Side-chain swaps in a minibinder against a Pacearchaeota pRiA4b Orf3-like protein

Target sequence: MDNIPEITLEKLNELEAQTEDKFIKSLIESLKKKITLPKRNEFYETLDFERILTLVEKEKNRRSLKEAEKSIKEEKLFVLKVSRVNYGKKTKTIEVKGDAPLSSLSGDIQDAFDLEPMHLYEFEIGKYKFGPECDEWEEIFDILDNYRLDAAISFAGLNQGDKIGFLYDFGDNIRFKIEILDIRNAGNKNEQ

Starting binder sequence: SFTEDEQFALLAFDKFFDWVLENPEASKEEVREVFEKIETVVKKQGSERKEKALKVLEKIIFN

In silico complex, binder last:
């Protein structure tokens, strides 16, 4: 059992008090925020790995077919419950087309929560992460994120009750939970 | 306050912290290997302040 010792807030406070260096304080403050957050992996434990692989493959094939069959009349509307993690009860319900790319969903969430634009982000579906391409970060992602995919992929293959994680701004660690509440046909859009 | 190079280092290690917390079963050796890979990328442009901070960070993670 040669695991990393448990990092404690007490230890981090001691180290922070011993330095006047702003760079070191910023690193310590970042780590302090992370050890006080809920563990995000518990949010996604119920998703099956085989199912995630199938979803990714289906979306790749659908994207190819969708570009050839752009006039999809049976396009589904997804009703999403979007909640900011550890930020009171700030929850919003949004309706989006399921075949829209995850990059478009990122924009919708940024608008709904008045987030400052122009930050990196990632969606989490099971162990898979989906984000924008960024040449500057490619080496870091190759080291840390073995299952990273393009945010141009959509989530249309997911089902009611499925959950998606969303991280906006790697430095501020702004996290959201997304739950698929309902899936509707576009022609059955009743505002009841 | 921070140069673009220093800000990149802060964000890279912020992402590394996420990885550590998401991989509690990882051994010290595995964590150190990943840390050193990140450090190599970050140090491509040198900064004395970065190097001192990385030594502090190493102590936090490994002892």

The target was a plasmid pRiA4b Orf3-like domain-containing protein from Candidatus Pacearchaeota, possibly a single domain of it. The binder's three helices lay against two helical regions of the target, one bearing Phe23, Leu27 and Lys34, the other Ile140, Phe141 and Leu144, and against nearby loops and strands. All structures and changes in binding described here were predicted, not measured. Each variant was made from, and compared with, the current lead, initially the starting binder.

Once Trp19Ile + Val31Trp was introduced, the predicted interaction weakened greatly, and no reliable pose emerged. Binder Trp19, in the first helix, had rested on target Leu144, and Val31, in the second, on target Ile4. Shrinking one side chain may have left a gap, or enlarging the other may have caused crowding.

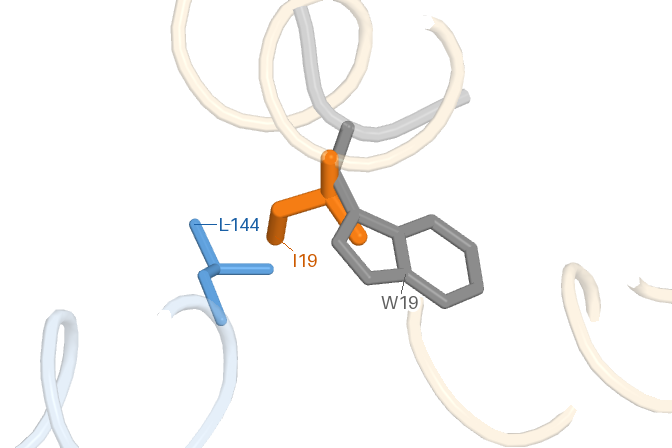
Trp19Ile overlaid on the earlier pose near target Leu144, with the old side chain gray, the new one orange and target residues blue. Dashes in these pictures mark polar contacts in a single prediction; the text goes by what most predictions agree on, which may be fewer bonds.

The Glu22Asp variant's predicted grip was looser than before. Binder Glu22, in the first helix, had formed salt bridges with target Arg40 and Lys129. Aspartate kept only the bridge to Arg40, suggesting that the same charge on a shorter side chain lacked the necessary reach.

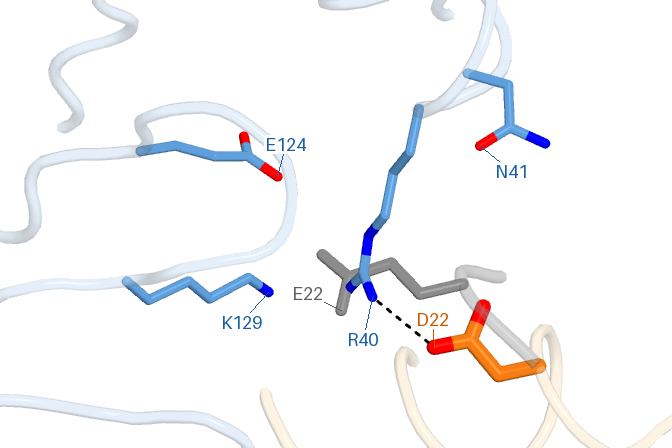
Glu22Asp with target Arg40, Glu124 and Lys129.

Once Ala53Gln + Ile60Glu was made, the modelled interaction was severely undermined, leaving the pose uncertain. In the binder's third helix, Ala53 had lain against target Phe23, and Ile60 among target Ile7, Leu12 and Leu15. Both swaps put polar groups at hydrophobic surfaces, and burying a glutamate could have been especially costly.

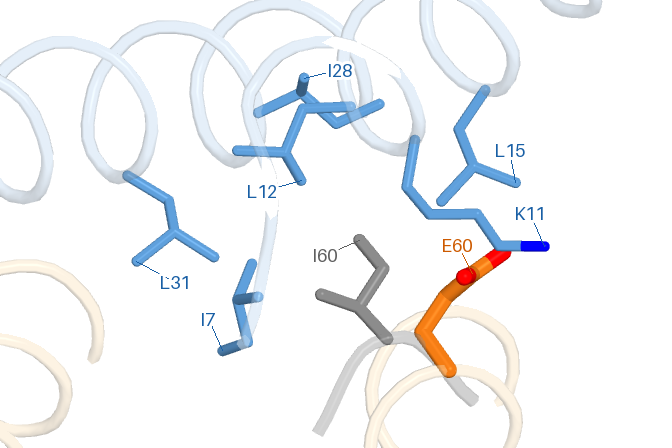
Ile60Glu overlaid on the earlier pose near target Ile7, Leu12 and Leu15.

With Glu6Leu + Arg49Asn, the target was predicted to be held more weakly, and the binder could not be placed with confidence. Both original residues, from the first and third helices, had touched target Phe23. Long charged side chains can cover a ring with their aliphatic stems, which these replacements may have done less well.

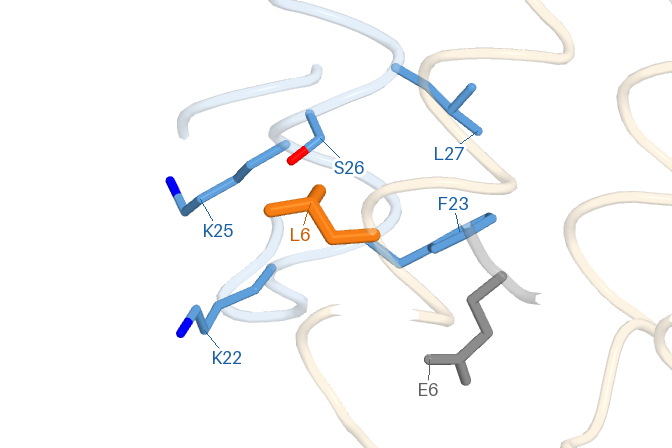
Glu6Leu overlaid on the earlier pose near target Lys22, Phe23 and Ser26.

Once Lys15Tyr + Lys28Gly was introduced, the computed interaction weakened. In the first helix, tyrosine exchanged the lysine's salt bridge with target Glu122 for hydrogen bonds to target Glu122 and Arg148. In the second, Lys28 had lain along target Asp2, Asn3 and Ile4, with a backbone hydrogen bond to Asp2, whereas glycine only grazed Asn3. Either loss could have outweighed the new bonds.

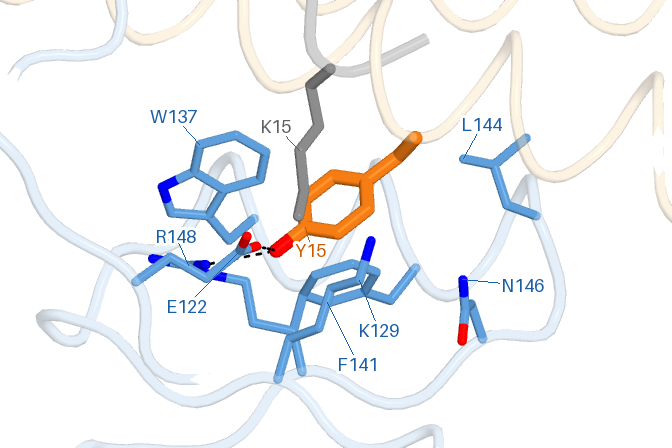
Lys15Tyr with target Glu122, Lys129, Trp137, Phe141 and Arg148.

The Lys52Asn variant's predicted grip was tighter than before, and it became the current lead. This third-helix lysine had made no lasting target contact, and asparagine merely brushed target Ile24, which hardly explained the gain. A small repositioning may have helped, since binder Phe13 now met target Leu27 and binder Phe17 reached target Ile35.

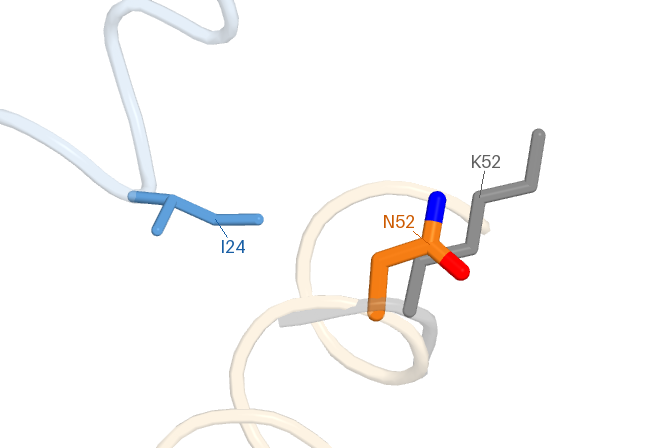
Lys52Asn beside target Ile24.

Once Glu4Tyr + Phe8Val was made, the predicted interaction stayed about as in the current lead, which was retained. Near the start of the first helix, tyrosine skimmed target Leu120, Cys134 and Glu136, where glutamate had made no steady contact. Valine touched target Glu136 instead of the phenylalanine's partner, Trp137. The swaps may have been individually minor or may have offset each other.

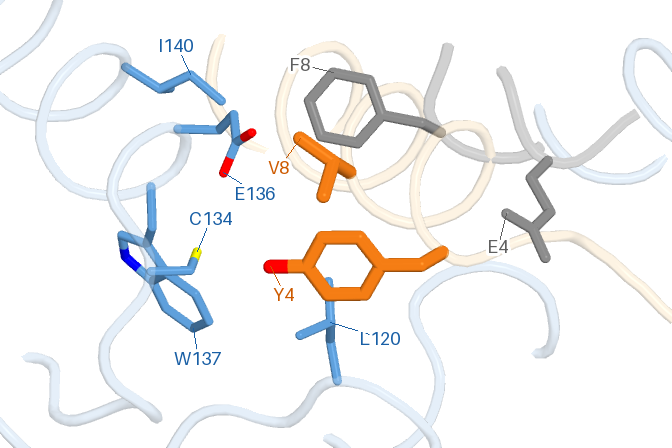
Glu4Tyr + Phe8Val with target Leu120, Cys134, Glu136 and Trp137.

With Val41Lys, the target was expected to be held about equally tightly, and the swap was not kept. This second-helix valine had contacted target Glu139 and Ile140. Lysine lay against target Trp137 and Ile140 and hydrogen-bonded to the backbone of Glu136, so its stem apparently substituted for valine while its tip found a polar partner.

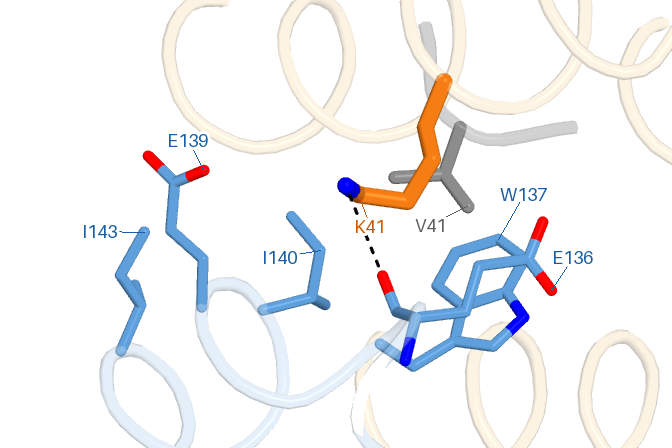
Val41Lys with target Glu136, Trp137, Glu139 and Ile140.

Once Ile38Trp + Ile61Met was introduced, the modelled interaction weakened sharply, with no dependable pose. Binder Ile38, in the second helix, had fitted against target Ile140, Ile143 and Leu144, and Ile61, in the third, against target Ile4. Both replacements were hydrophobic, so shape was the likelier problem, perhaps the bulk of tryptophan.

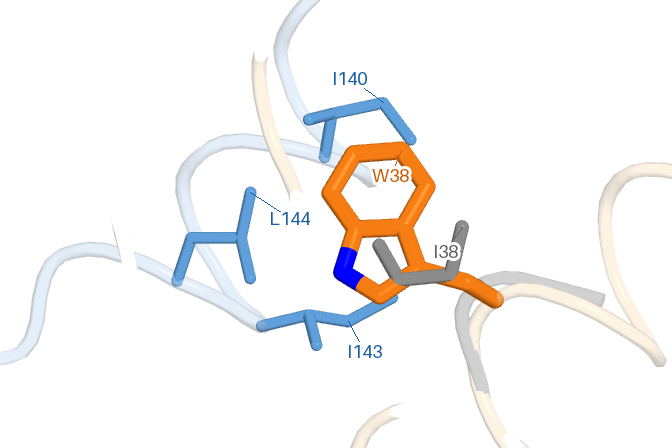
Ile38Trp overlaid on the earlier pose near target Ile140, Ile143 and Leu144.

The Ala12Val + Phe17Asp variant's predicted grip was far looser, and its placement was unresolved. In the first helix, Ala12 had sat against target Ile140, while Phe17 had covered target Ile7, Leu31, Lys34 and Ile35. Aspartate would suit that largely hydrophobic patch poorly, although the larger valine may also have interfered.

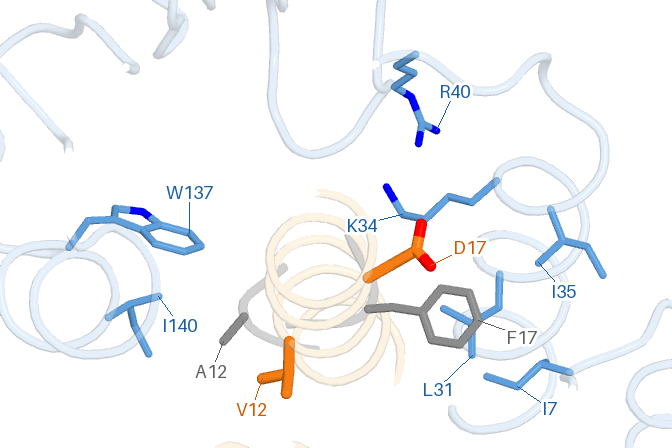
Ala12Val + Phe17Asp overlaid on the earlier pose near target Ile7, Leu31, Lys34, Ile35 and Ile140.

Once Phe13Pro was made, the computed interaction was badly undermined, and no trustworthy pose remained. Binder Phe13 had leaned on target Leu27 from the middle of the first helix. Proline removed the ring and, lacking a backbone amide hydrogen, probably disrupted the helix too.

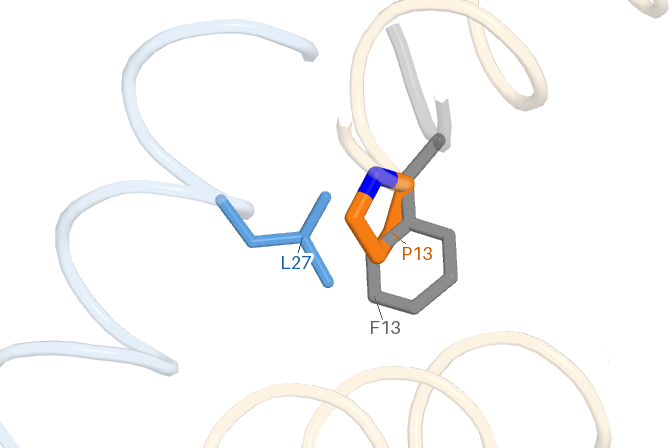
Phe13Pro overlaid on the earlier pose near target Leu27.

With Gln7Glu + Leu11Met, the target was predicted to be held more tightly, and this variant became the current lead. In the first helix, Gln7 had lacked a steady partner. Glutamate hydrogen-bonded to target His119 and the backbone of target Leu120 and Phe170, despite the nearby negative charge of Asp169. Leu11 had touched target Trp137 and Phe170, whereas the more flexible methionine reached Leu120, Phe141, Tyr147 and Phe170. Polar anchoring, broader packing or both could have contributed.

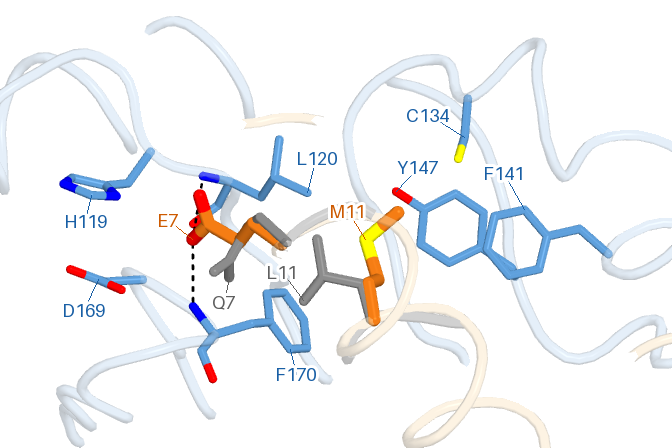
Gln7Glu + Leu11Met, with the old binder overlaid on the new pose, near target His119, Leu120, Phe141, Tyr147 and Phe170.

Once Asp14Asn + Glu29Lys was introduced, the predicted interaction strengthened, and both swaps were carried forward. In the first helix, asparagine gave up the aspartate's salt bridge with target Lys34 but kept the hydrogen bond to target Ser30 and the packing against Lys34 and Phe170. A neutral amide may have been easier to bury there. Binder position 29, in the second helix, had no steady target contact before or after, though an indirect effect of its charge remained possible.

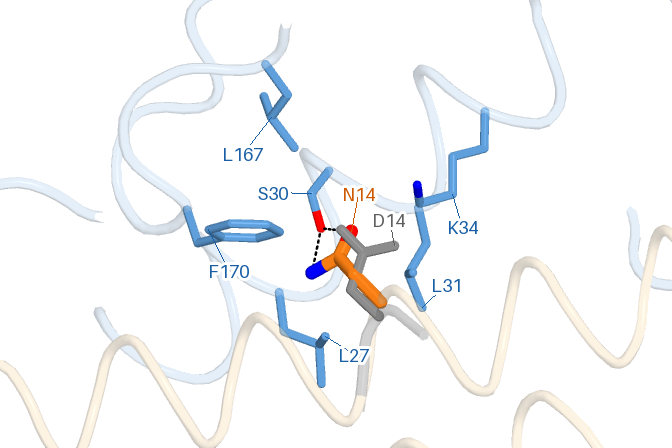
Asp14Asn with target Ser30, Lys34 and Phe170.

The Glu7Ser + Phe8Leu variant's modelled grip was much looser than before. Serine lost the glutamate's hydrogen bonds and scarcely reached target Leu120. Binder Phe8 had by then settled among target Leu120, Pro132, Glu133, Cys134, Trp137 and Phe141, of which leucine retained only Leu120 and Cys134. Valine had been tolerated at position 8 earlier, so either the loss of Glu7 dominated or the ring mattered more in this pose.

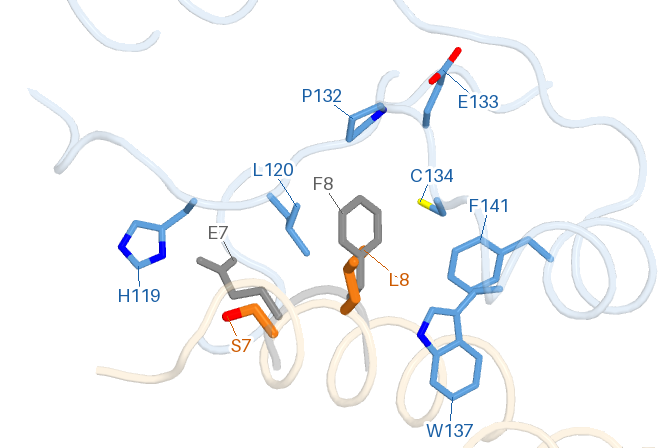
Glu7Ser + Phe8Leu with target His119, Leu120, Pro132, Cys134, Trp137 and Phe141.

Once Glu6Ser + Pro24His was made, the predicted interaction was heavily undermined. Serine still touched target Phe23, as glutamate had. In the loop after the binder's first helix, Pro24 had made a backbone hydrogen bond to target Asn3, which histidine only grazed, and binder Val20 lost contact with target Ile4. A less rigid loop may have been responsible, but the smaller residue at position 6 could not be excluded.

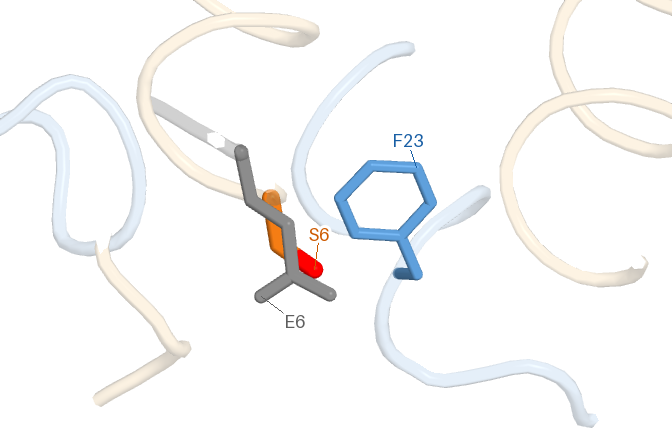
Glu6Ser beside target Phe23.

With Lys15Asn + Gln45Phe, the target was expected to be held far more weakly. Asparagine hydrogen-bonded to target Glu122 and Lys129 but lost the lysine's salt bridge with Glu122 and its contacts with target Leu144 and Asn146. In the second helix, phenylalanine touched target Glu136 without the glutamine's hydrogen bond. Both replacements of Lys15 thus accompanied predicted losses, although neither was tested alone.

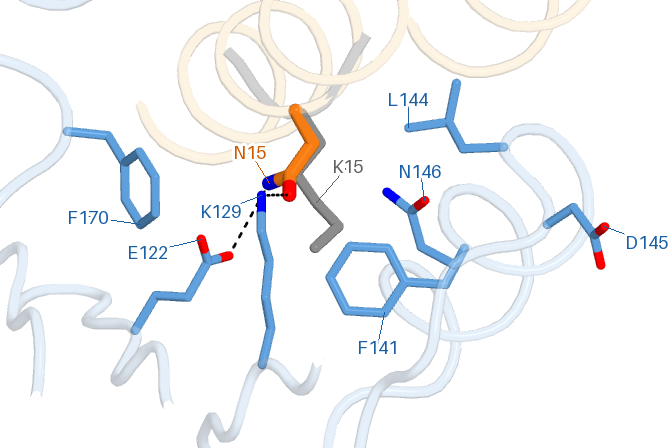
Lys15Asn with target Glu122, Lys129, Phe141, Leu144 and Asn146.

Once Leu21Phe was introduced, the computed interaction weakened greatly. Late in the first helix, leucine had only brushed target Lys34, whereas phenylalanine pressed against Lys34 and Ile7. Binder Phe8, however, lost target Leu120, Pro132 and Cys134, suggesting that the added bulk shifted the helix at the expense of more valuable packing.

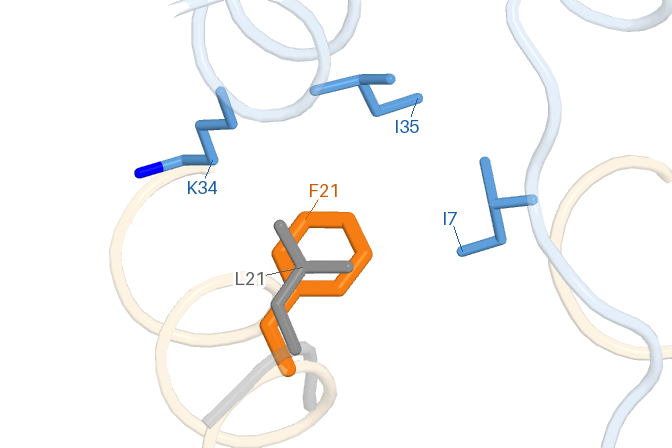
Leu21Phe with target Ile7, Lys34 and Ile35.

The Leu10Pro variant's predicted grip was far looser, with no convincing pose. Binder Leu10 had bridged target Phe23, Leu27 and Phe170. Proline probably both reduced this packing and distorted the first helix.

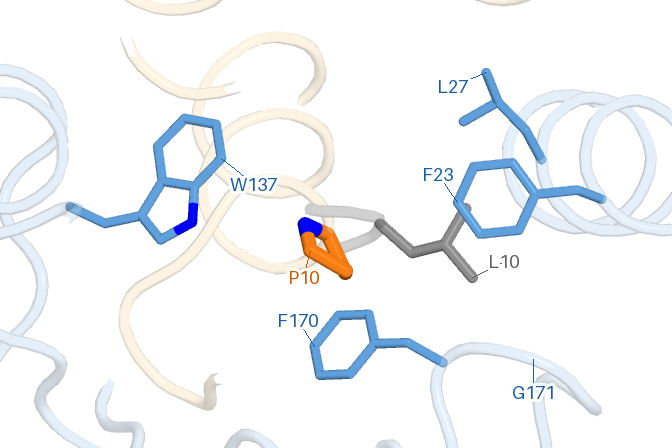
Leu10Pro overlaid on the earlier pose near target Phe23, Leu27 and Phe170.

The best design overall carried Gln7Glu + Leu11Met + Asp14Asn + Glu29Lys + Lys52Asn. It was predicted to bind far better than the starting binder, with a confidently modelled interface.

Final binder sequence: SFTEDEEFALMAFNKFFDWVLENPEASKKEVREVFEKIETVVKKQGSERKENALKVLEKIIFN

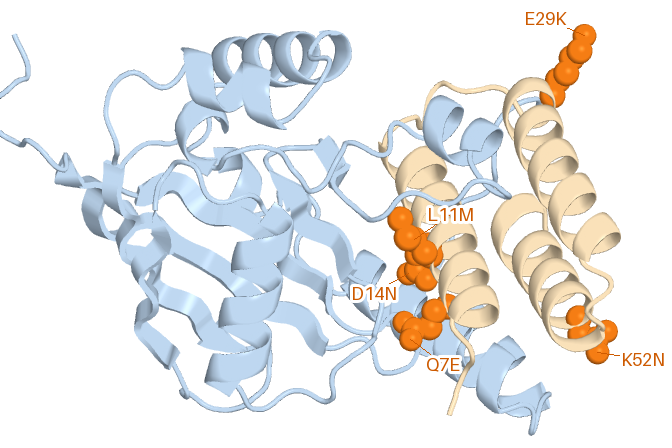
The final complex, with the target pale blue, the binder pale orange and side chains that differ from the start as orange spheres.

Overall, the predictions favored an unbroken first helix with hydrophobic side chains fitted to the target: Leu10 and Phe13 at target Leu27, Met11 and Phe8 around target Phe141, and Phe17 over target Leu31 and Ile35. The favored polar groups were binder Glu7 at the target's His119 loop, a neutral Asn14 at target Ser30, and long, charged Lys15 and Glu22 reaching target Glu122 and Lys129, respectively. Elsewhere they favored keeping binder Pro24 and Lys28 along the target's N-terminus, compact Ala53 at target Phe23, and branched aliphatic Ile38 and Ile60 at target Ile140 and Leu12, respectively, with asparagine at the peripheral position 52. Many of these preferences rested on paired swaps and were therefore tentative. The predictions disfavored proline within the first helix, acidic groups on hydrophobic patches, shortened salt-bridge partners, and added bulk at binder position 21 and possibly 31 and 38.